# Fitting a minibinder to the sulfur reduction protein DsrE

How do you grip a surface that is greasy in one place and charged in the next? The site here, on the sulfur reduction protein DsrE from Oscillospiraceae, mixes hydrocarbon side chains with glutamates, arginines and exposed loop backbone. A binder has to cover the nonpolar parts without stranding polar groups away from water.

The target sequence: MKVLYHVDQVEAWQLAAGNALNMEEYCRREEVPCQMEIVANGPAVKGLVEPAAPYLSALAELAQGGTVVAACQNALRANQIDPQRLPGFVRVVPAGVVEIAQRQEEGFSYIKP

The starting binder, 67 residues long: GEEEKRELLEEFLAWIRLLFEVYARYRRRARRRGGPSEEEERRFLRFLREQFRKRFRYYRARYRELQ

This is the structural model for those sequences.
Amino acid sequence: MKVLYHVDQVEAWQLAAGNALNMEEYCRREEVPCQMEIVANGPAVKGLVEPAAPYLSALAELAQGGTVVAACQNALRANQIDPQRLPGFVRVVPAGVVEIAQRQEEGFSYIKP
Amino acid sequence: GEEEKRELLEEFLAWIRLLFEVYARYRRRARRRGGPSEEEERRFLRFLREQFRKRFRYYRARYRELQ
């Protein structure tokens, strides 16, 4: 199971995190390989520098379990966010749309929550 | 200024509070699954330590810029 979640709005984070947790649990129960990535671009990157956001603990747990959480560098720049403010588990990628395309070339299913 | 220093420390503490929530969440899920092995828990705590280290380094550098 290879799944890519694309988050481009702050309000979509809670559903995206919940969907990823559900997928992780499904793969664990069914004993199938699970490879997930969550790519944030546009305004969604602002939701990764809000420590009080209720979904961040789920994202941290997903990341510890091997899920890649990626933030688009162009989006960070457009929103005037220093990449060093990001949680340590967030990976910065040069361009979110390129990351999304490359994962699909690798057989990831695309989900936009 | 003093207000900027206070805001910086409060932001740091909010990130540290998040790490406690991450650990608590992990423990609840692990219990429902029959608990983690000692190795799994050590790996998770290593992850948390690294997150703390990155947050601490960033906020210490920012605090020094205000001195």

All structures and binding outcomes here come from computer modelling, and none is measured.

The binder presents two helices. The first lays W15 against the target's V49, P51, L56 and P87, then runs along the target helix carrying S57 and E61. The second reaches the target's Q64 and the loop around G88. Each design is made from the current lead, the best so far, and compared with it.

## The edges of the interface

We begin with Y to M at position 26, where the binder's tyrosine only grazes the target's E61. Incorporating this replacement is predicted to boost affinity. M26 settles against the target's E61 and Q64, although the binder's E11 loses its salt bridge to the target's R85. A flexible chain probably follows the hydrocarbon stems of E61 and Q64 better than a rigid ring. This design becomes the current lead.

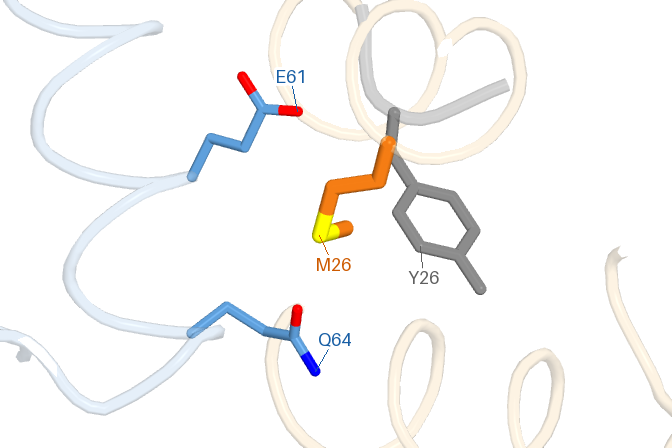
Y to M at binder position 26 near the target's E61 and Q64, with the old side chain gray, the new one orange and target residues blue. Each close-up shows one of several predicted models, with close polar atoms joined by dashes; the text follows the consensus of the predictions, so the two can differ.

Next is A to R at position 61 of the binder, an alanine with no lasting hold on the target. With arginine introduced, predicted affinity holds steady. It hydrogen bonds to the target's Q84, but an exposed bond like this may gain little over bonding to water. The alanine stays.

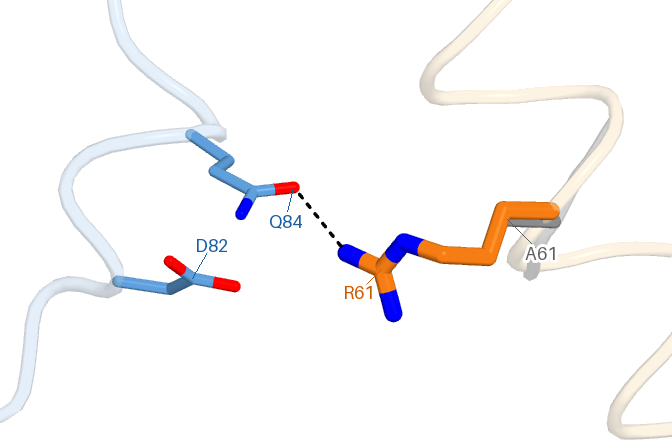
A to R at binder position 61, with the target's D82 and Q84.

## The first helix and the target's L56 to E61

The binder's L18 rests on the target's L56 and S57. Changing L to H at position 18 greatly weakens predicted binding. Histidine keeps L56 but loses S57, and the binder's F47 and Q51 give up contacts with the target's A60 and F89, respectively. A flat, polar ring seems a poor substitute for leucine on this patch, so L18 stays.

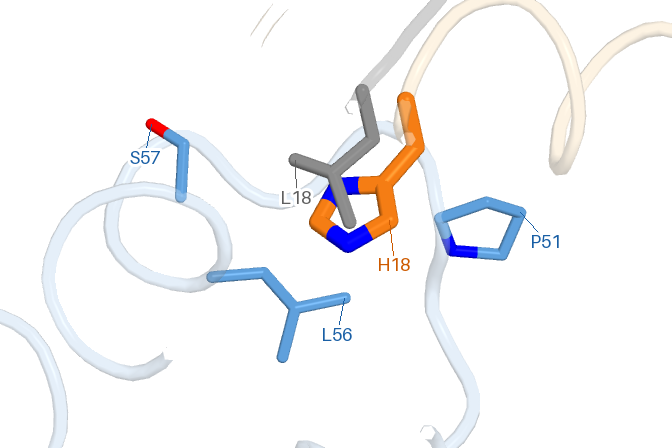
L to H at binder position 18, with the target's P51, L56 and S57.

Now take R to I at position 29. This binder arginine forms salt bridges with the target's E24 and E61, while sitting near the like-charged R28. What the replacement does, in the model, is sharply reduce binding. Isoleucine touches E61 but cannot pair with either carboxylate. Losing those pairings probably costs much more than any relief from repulsion, and the lead keeps R29.

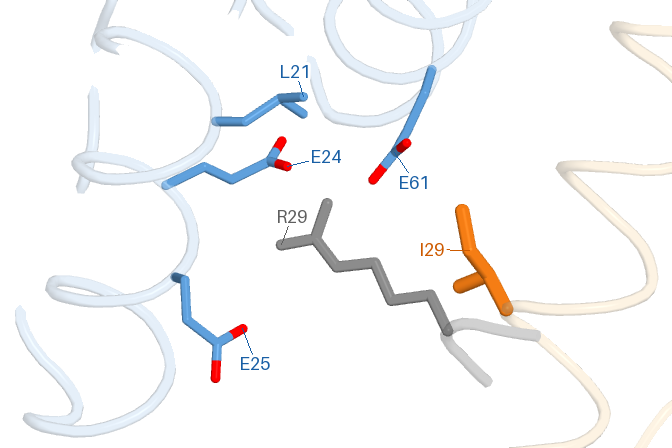
R to I at binder position 29, with the target's L21, E24, E25 and E61.

One turn back, the binder's R25 lies across the target's S57 and A58 and forms a salt bridge with E61. Incorporating R to M at position 25 is expected to reduce affinity greatly. Methionine contacts the target's S57, A60 and E61, so it still finds surface to cover. What it likely lacks is a polar tip to meet the glutamate. The lead is unchanged.

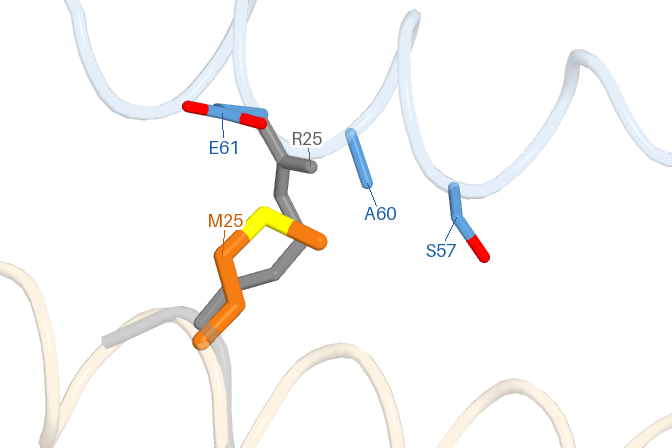
R to M at binder position 25, with the old binder laid onto the new pose and the target's S57, A60 and E61 drawn.

## The second helix

The binder's F44 leans on the target's Q64. With F to M introduced at position 44, computed affinity stays about level. Methionine only brushes Q64, which suggests that the ring's contact is worth little. The current lead keeps F44.

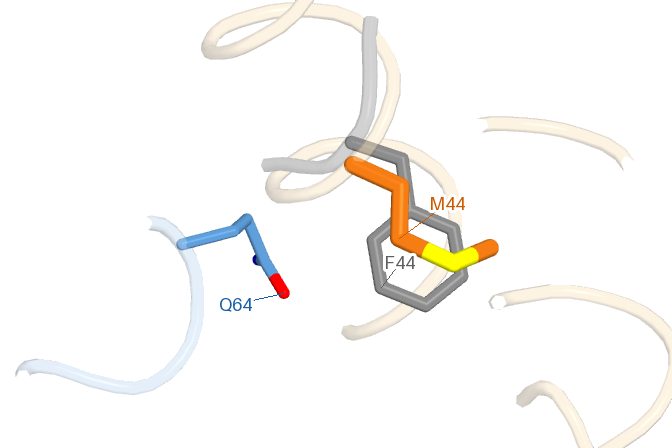
F to M at binder position 44, with the target's Q64.

Then comes F to Y at position 52, where the binder's ring makes no regular contact with the target. Adding the hydroxyl has no appreciable effect on predicted binding. Tyrosine stays clear of the target too, presumably leaving the new group nothing there to bond with. It is not carried forward.

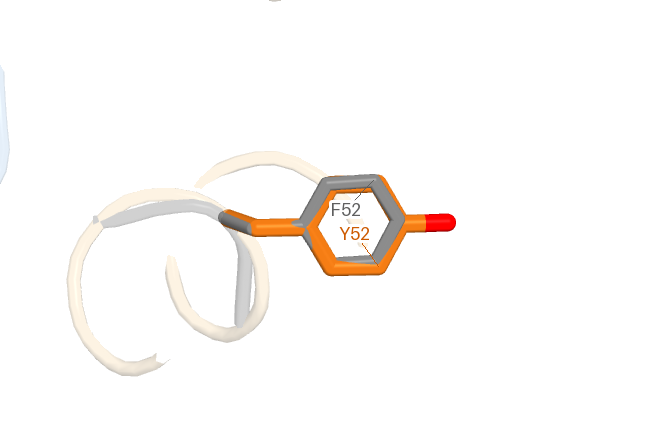
F to Y at binder position 52, with no target residue close enough to draw.

## Around the target's P51, S57 and Q64

Back on the first helix, we try V to A at position 22, where the valine touches the target's S57 and A60. What this does, basically, is leave modelled binding as it was. Alanine still reaches S57 but drops A60, and the binder's M26 slips off Q64 while F44 picks up the target's E61. These shifts may roughly cancel. The lead retains V22.

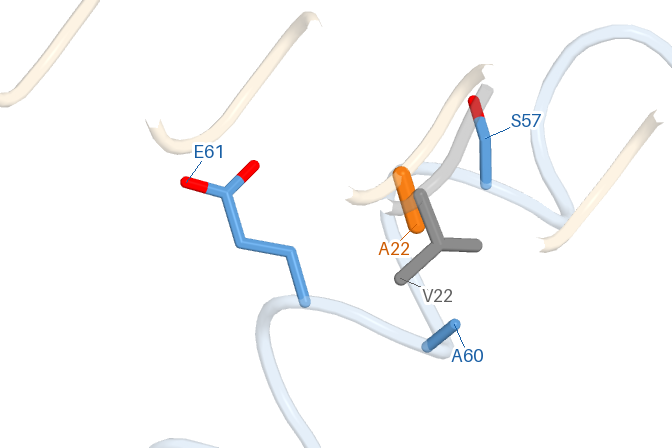
V to A at binder position 22, with the target's S57, A60 and E61.

The next design combines L to I at position 18, R to Q at position 25 and M to Q at position 26. In the lead, L18 covers the target's L56 and S57, R25 lies along S57 and A58 and pairs with E61, and M26 meets E61 and Q64. Incorporating all three is predicted to reduce affinity sharply.

I18 adds a contact with the target's P51, Q25 hydrogen bonds to S57, and Q26 only skims E61. The missing salt bridge is a plausible cause, though the three effects cannot be separated here. None is kept.

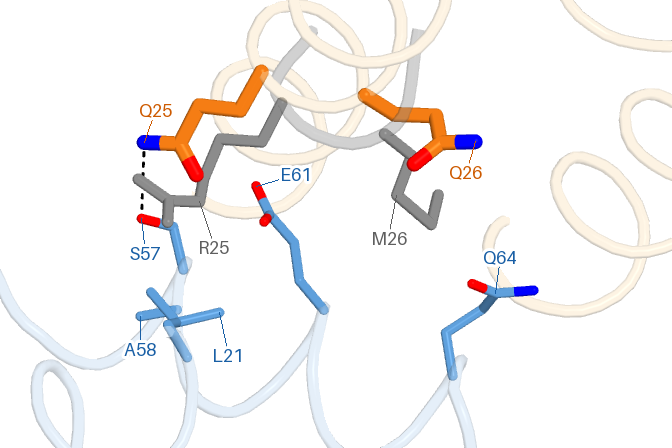
R to Q at binder position 25 and M to Q at position 26, with the target's L21, S57, A58, E61 and Q64.

Another combination brings A to L at position 14, P to A at position 36 and F to M at position 44. The binder's A14 touches the target's P51, P36 sits in a loop with no persistent target contact, and F44 rests against Q64. With these introduced, predicted affinity rises.

L14 lies against P51, A36 remains off the target, and M44 makes only glancing contact with Q64. The binder's R29 trades its salt bridge with E24 for a hydrogen bond to Q64, while its R33 pairs with the target's E25. Leucine may cover the proline ring more fully, but only the replacement at 44 has been tried alone, with little effect, so the credit is unresolved. All three enter the current lead.

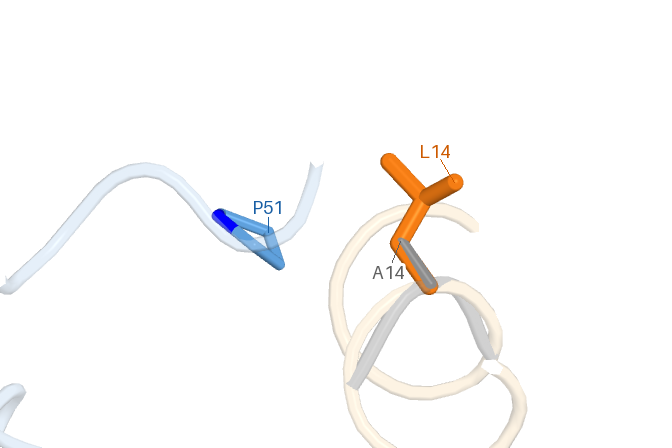
A to L at binder position 14, with the target's P51.

Now L to I at position 18 comes on its own, again replacing the leucine that covers the target's L56 and S57. It weakens predicted binding. Isoleucine keeps both and adds P51, but the binder's V22 loses the target's A60 and R29 loses its bond to Q64. Branching closer to the backbone may change how the helix sits. Together with the histidine result, this suggests that the position needs leucine's shape as well as its greasiness. L18 remains.

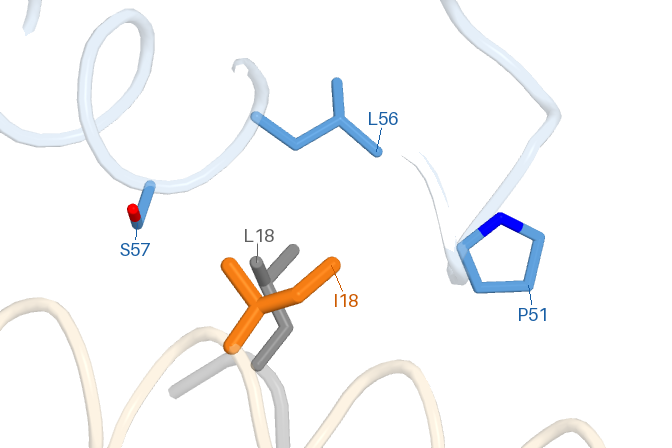
L to I at binder position 18, with the target's P51, L56 and S57.

V to A at position 22 returns on this newer lead, whose valine still touches the target's S57 and A60. What it does is leave computed binding essentially where it was. Alanine again reaches only S57, while the binder's R25, M26 and R29 rearrange around the target's E61. The valine's extra bulk appears dispensable, but removing it offers no gain, so it stays.

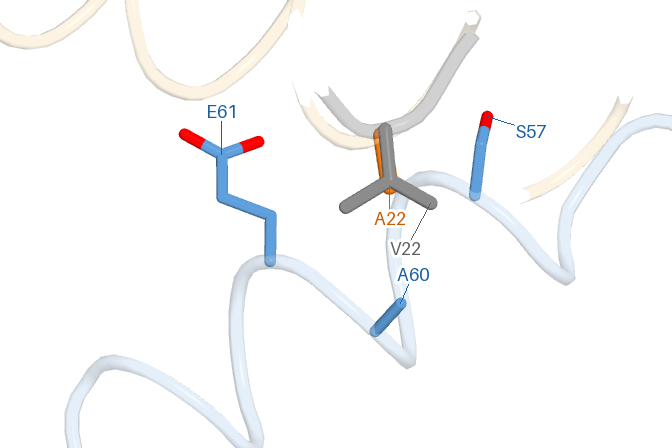
V to A at binder position 22 in the newer lead, with the target's S57, A60 and E61.

## The polar rim and its neighbors

This design makes R to E at position 33, K to Q at position 54 and R to D at position 55. The binder's R33 pairs with the target's E25 and lies against the like-charged R28. K54 touches the target's G88, and R55 hydrogen bonds to the backbone of Q84, R85 and L86. Incorporating the set is expected to cut affinity severely.

E33 gains a salt bridge with the target's R28, but Q54 hardly reaches G88 and D55 lets go of the target. Aspartate is short and cannot donate hydrogen bonds to backbone carbonyls, making position 55 a reasonable suspect, though it is not isolated. The lead stands.

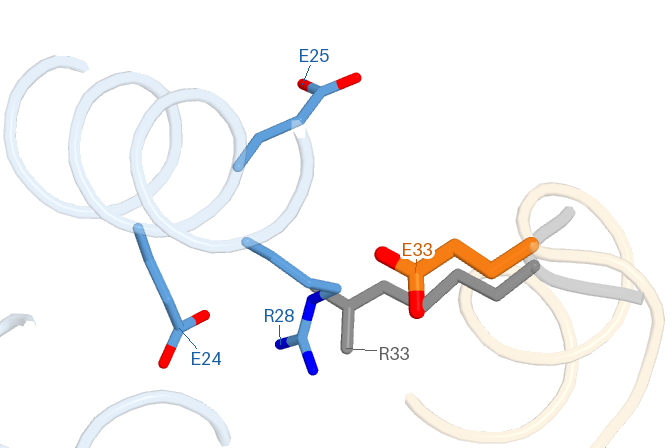
R to E at binder position 33, with the target's E24, E25 and R28.

Next, R to S at position 25 shortens the side chain that spans the target's S57 and A58 and pairs with E61. With serine introduced, predicted affinity falls. S25 hydrogen bonds to E61 but leaves S57 and A58 behind. Methionine offered coverage and serine offers a polar partner, whereas arginine supplies both, along with a charge. That may be why neither matches it, and R25 is retained.

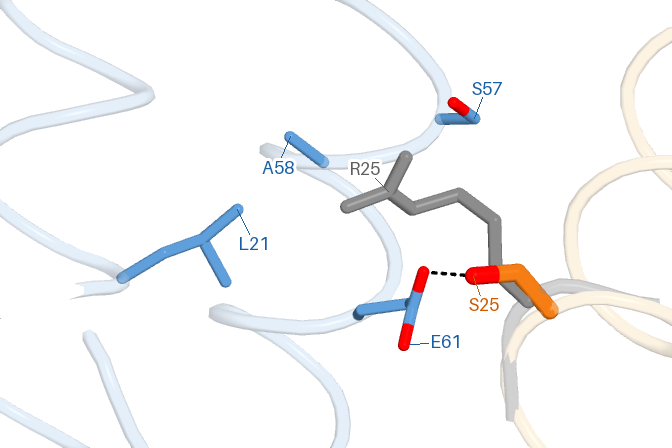
R to S at binder position 25, with the target's L21, S57, A58 and E61.

What about R to W at position 33, where the binder's arginine pairs with the target's E25 and sits against R28? Tryptophan has no real effect on modelled binding. Its ring spreads over the target's E25, R28 and R29. Broader contact and the removal of a like-charge repulsion may offset the lost salt bridge. The lead keeps its arginine.

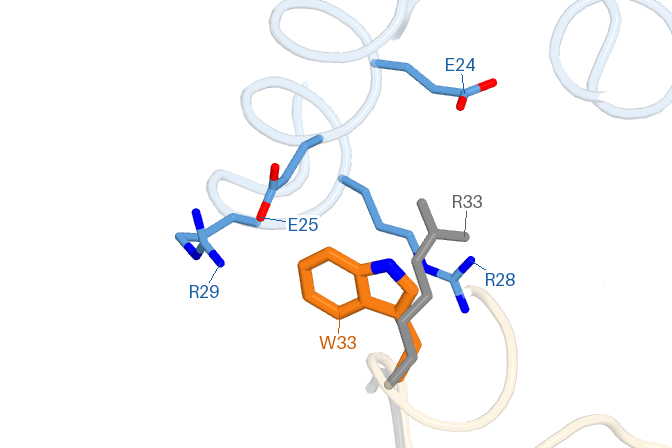
R to W at binder position 33, with the target's E24, E25, R28 and R29.

Another design joins L to V at position 14, R to M at position 25 and M to V at position 26. The outgoing L14 touches the target's P51, R25 engages S57, A58 and E61, and M26 rests on Q64. What the trio does, by prediction, is reduce binding drastically. The model cannot place this binder reliably, so there are no new contacts to interpret. Methionine at 25 was already costly alone in an earlier lead, and the valines' share is unknown. The design is set aside.

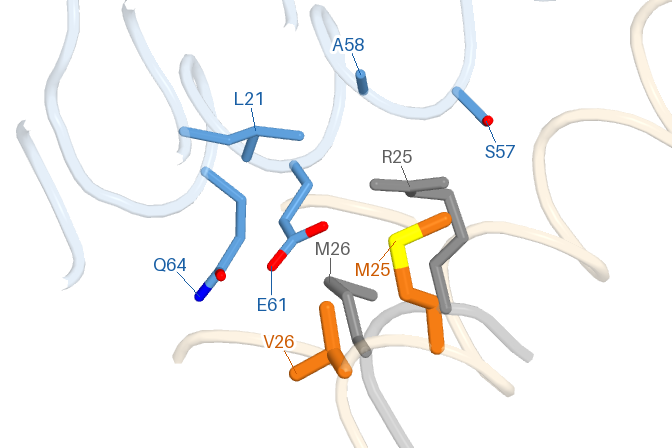
R to M at binder position 25 and M to V at position 26, with the target's L21, S57, A58, E61 and Q64.

## The whole interface

The best design carries A to L at position 14, Y to M at position 26, P to A at position 36 and F to M at position 44. It is predicted to bind far better than the start, with a confidently modelled interface.

Its sequence: GEEEKRELLEEFLLWIRLLFEVYARMRRRARRRGGASEEEERRMLRFLREQFRKRFRYYRARYRELQ

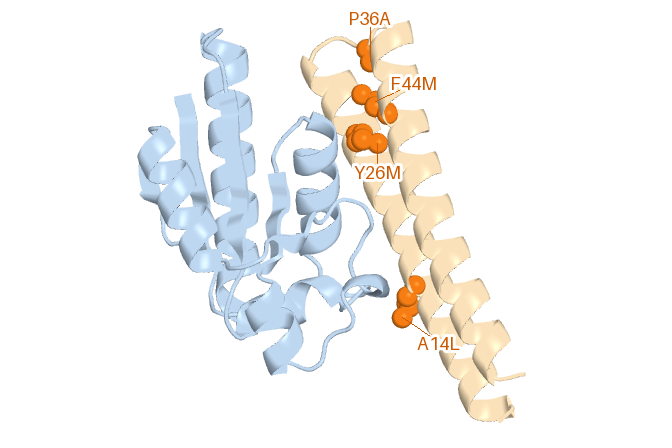
The whole final complex, with the target pale blue, the binder pale orange and side chains that differ from the start as orange spheres.

For this target, the predictions favor nonpolar side chains near P51 and L56, especially leucine at binder position 18. W15 covers the same patch but is never varied, and L14 arrives only as part of a group. Near the target's E61, they favor arginines at 25 and 29, with methionine preferred to tyrosine at 26, beside Q64.

On the second helix, F47 supplies a ring against the target's A60, A63, Q64 and F89, and Y58 rests on Q84 and R85. Q51 and R55 offer hydrogen bonds to the target's backbone between Q84 and F89. None of these is tested alone. Binder positions 22, 33, 44, 52 and 61 tolerate the single replacements tried.

The predictions argue against histidine or isoleucine at 18 and, more tentatively, against an acid at 55. Above all, they favor keeping long, positively charged side chains at 25 and 29, where purely nonpolar replacements cost a great deal.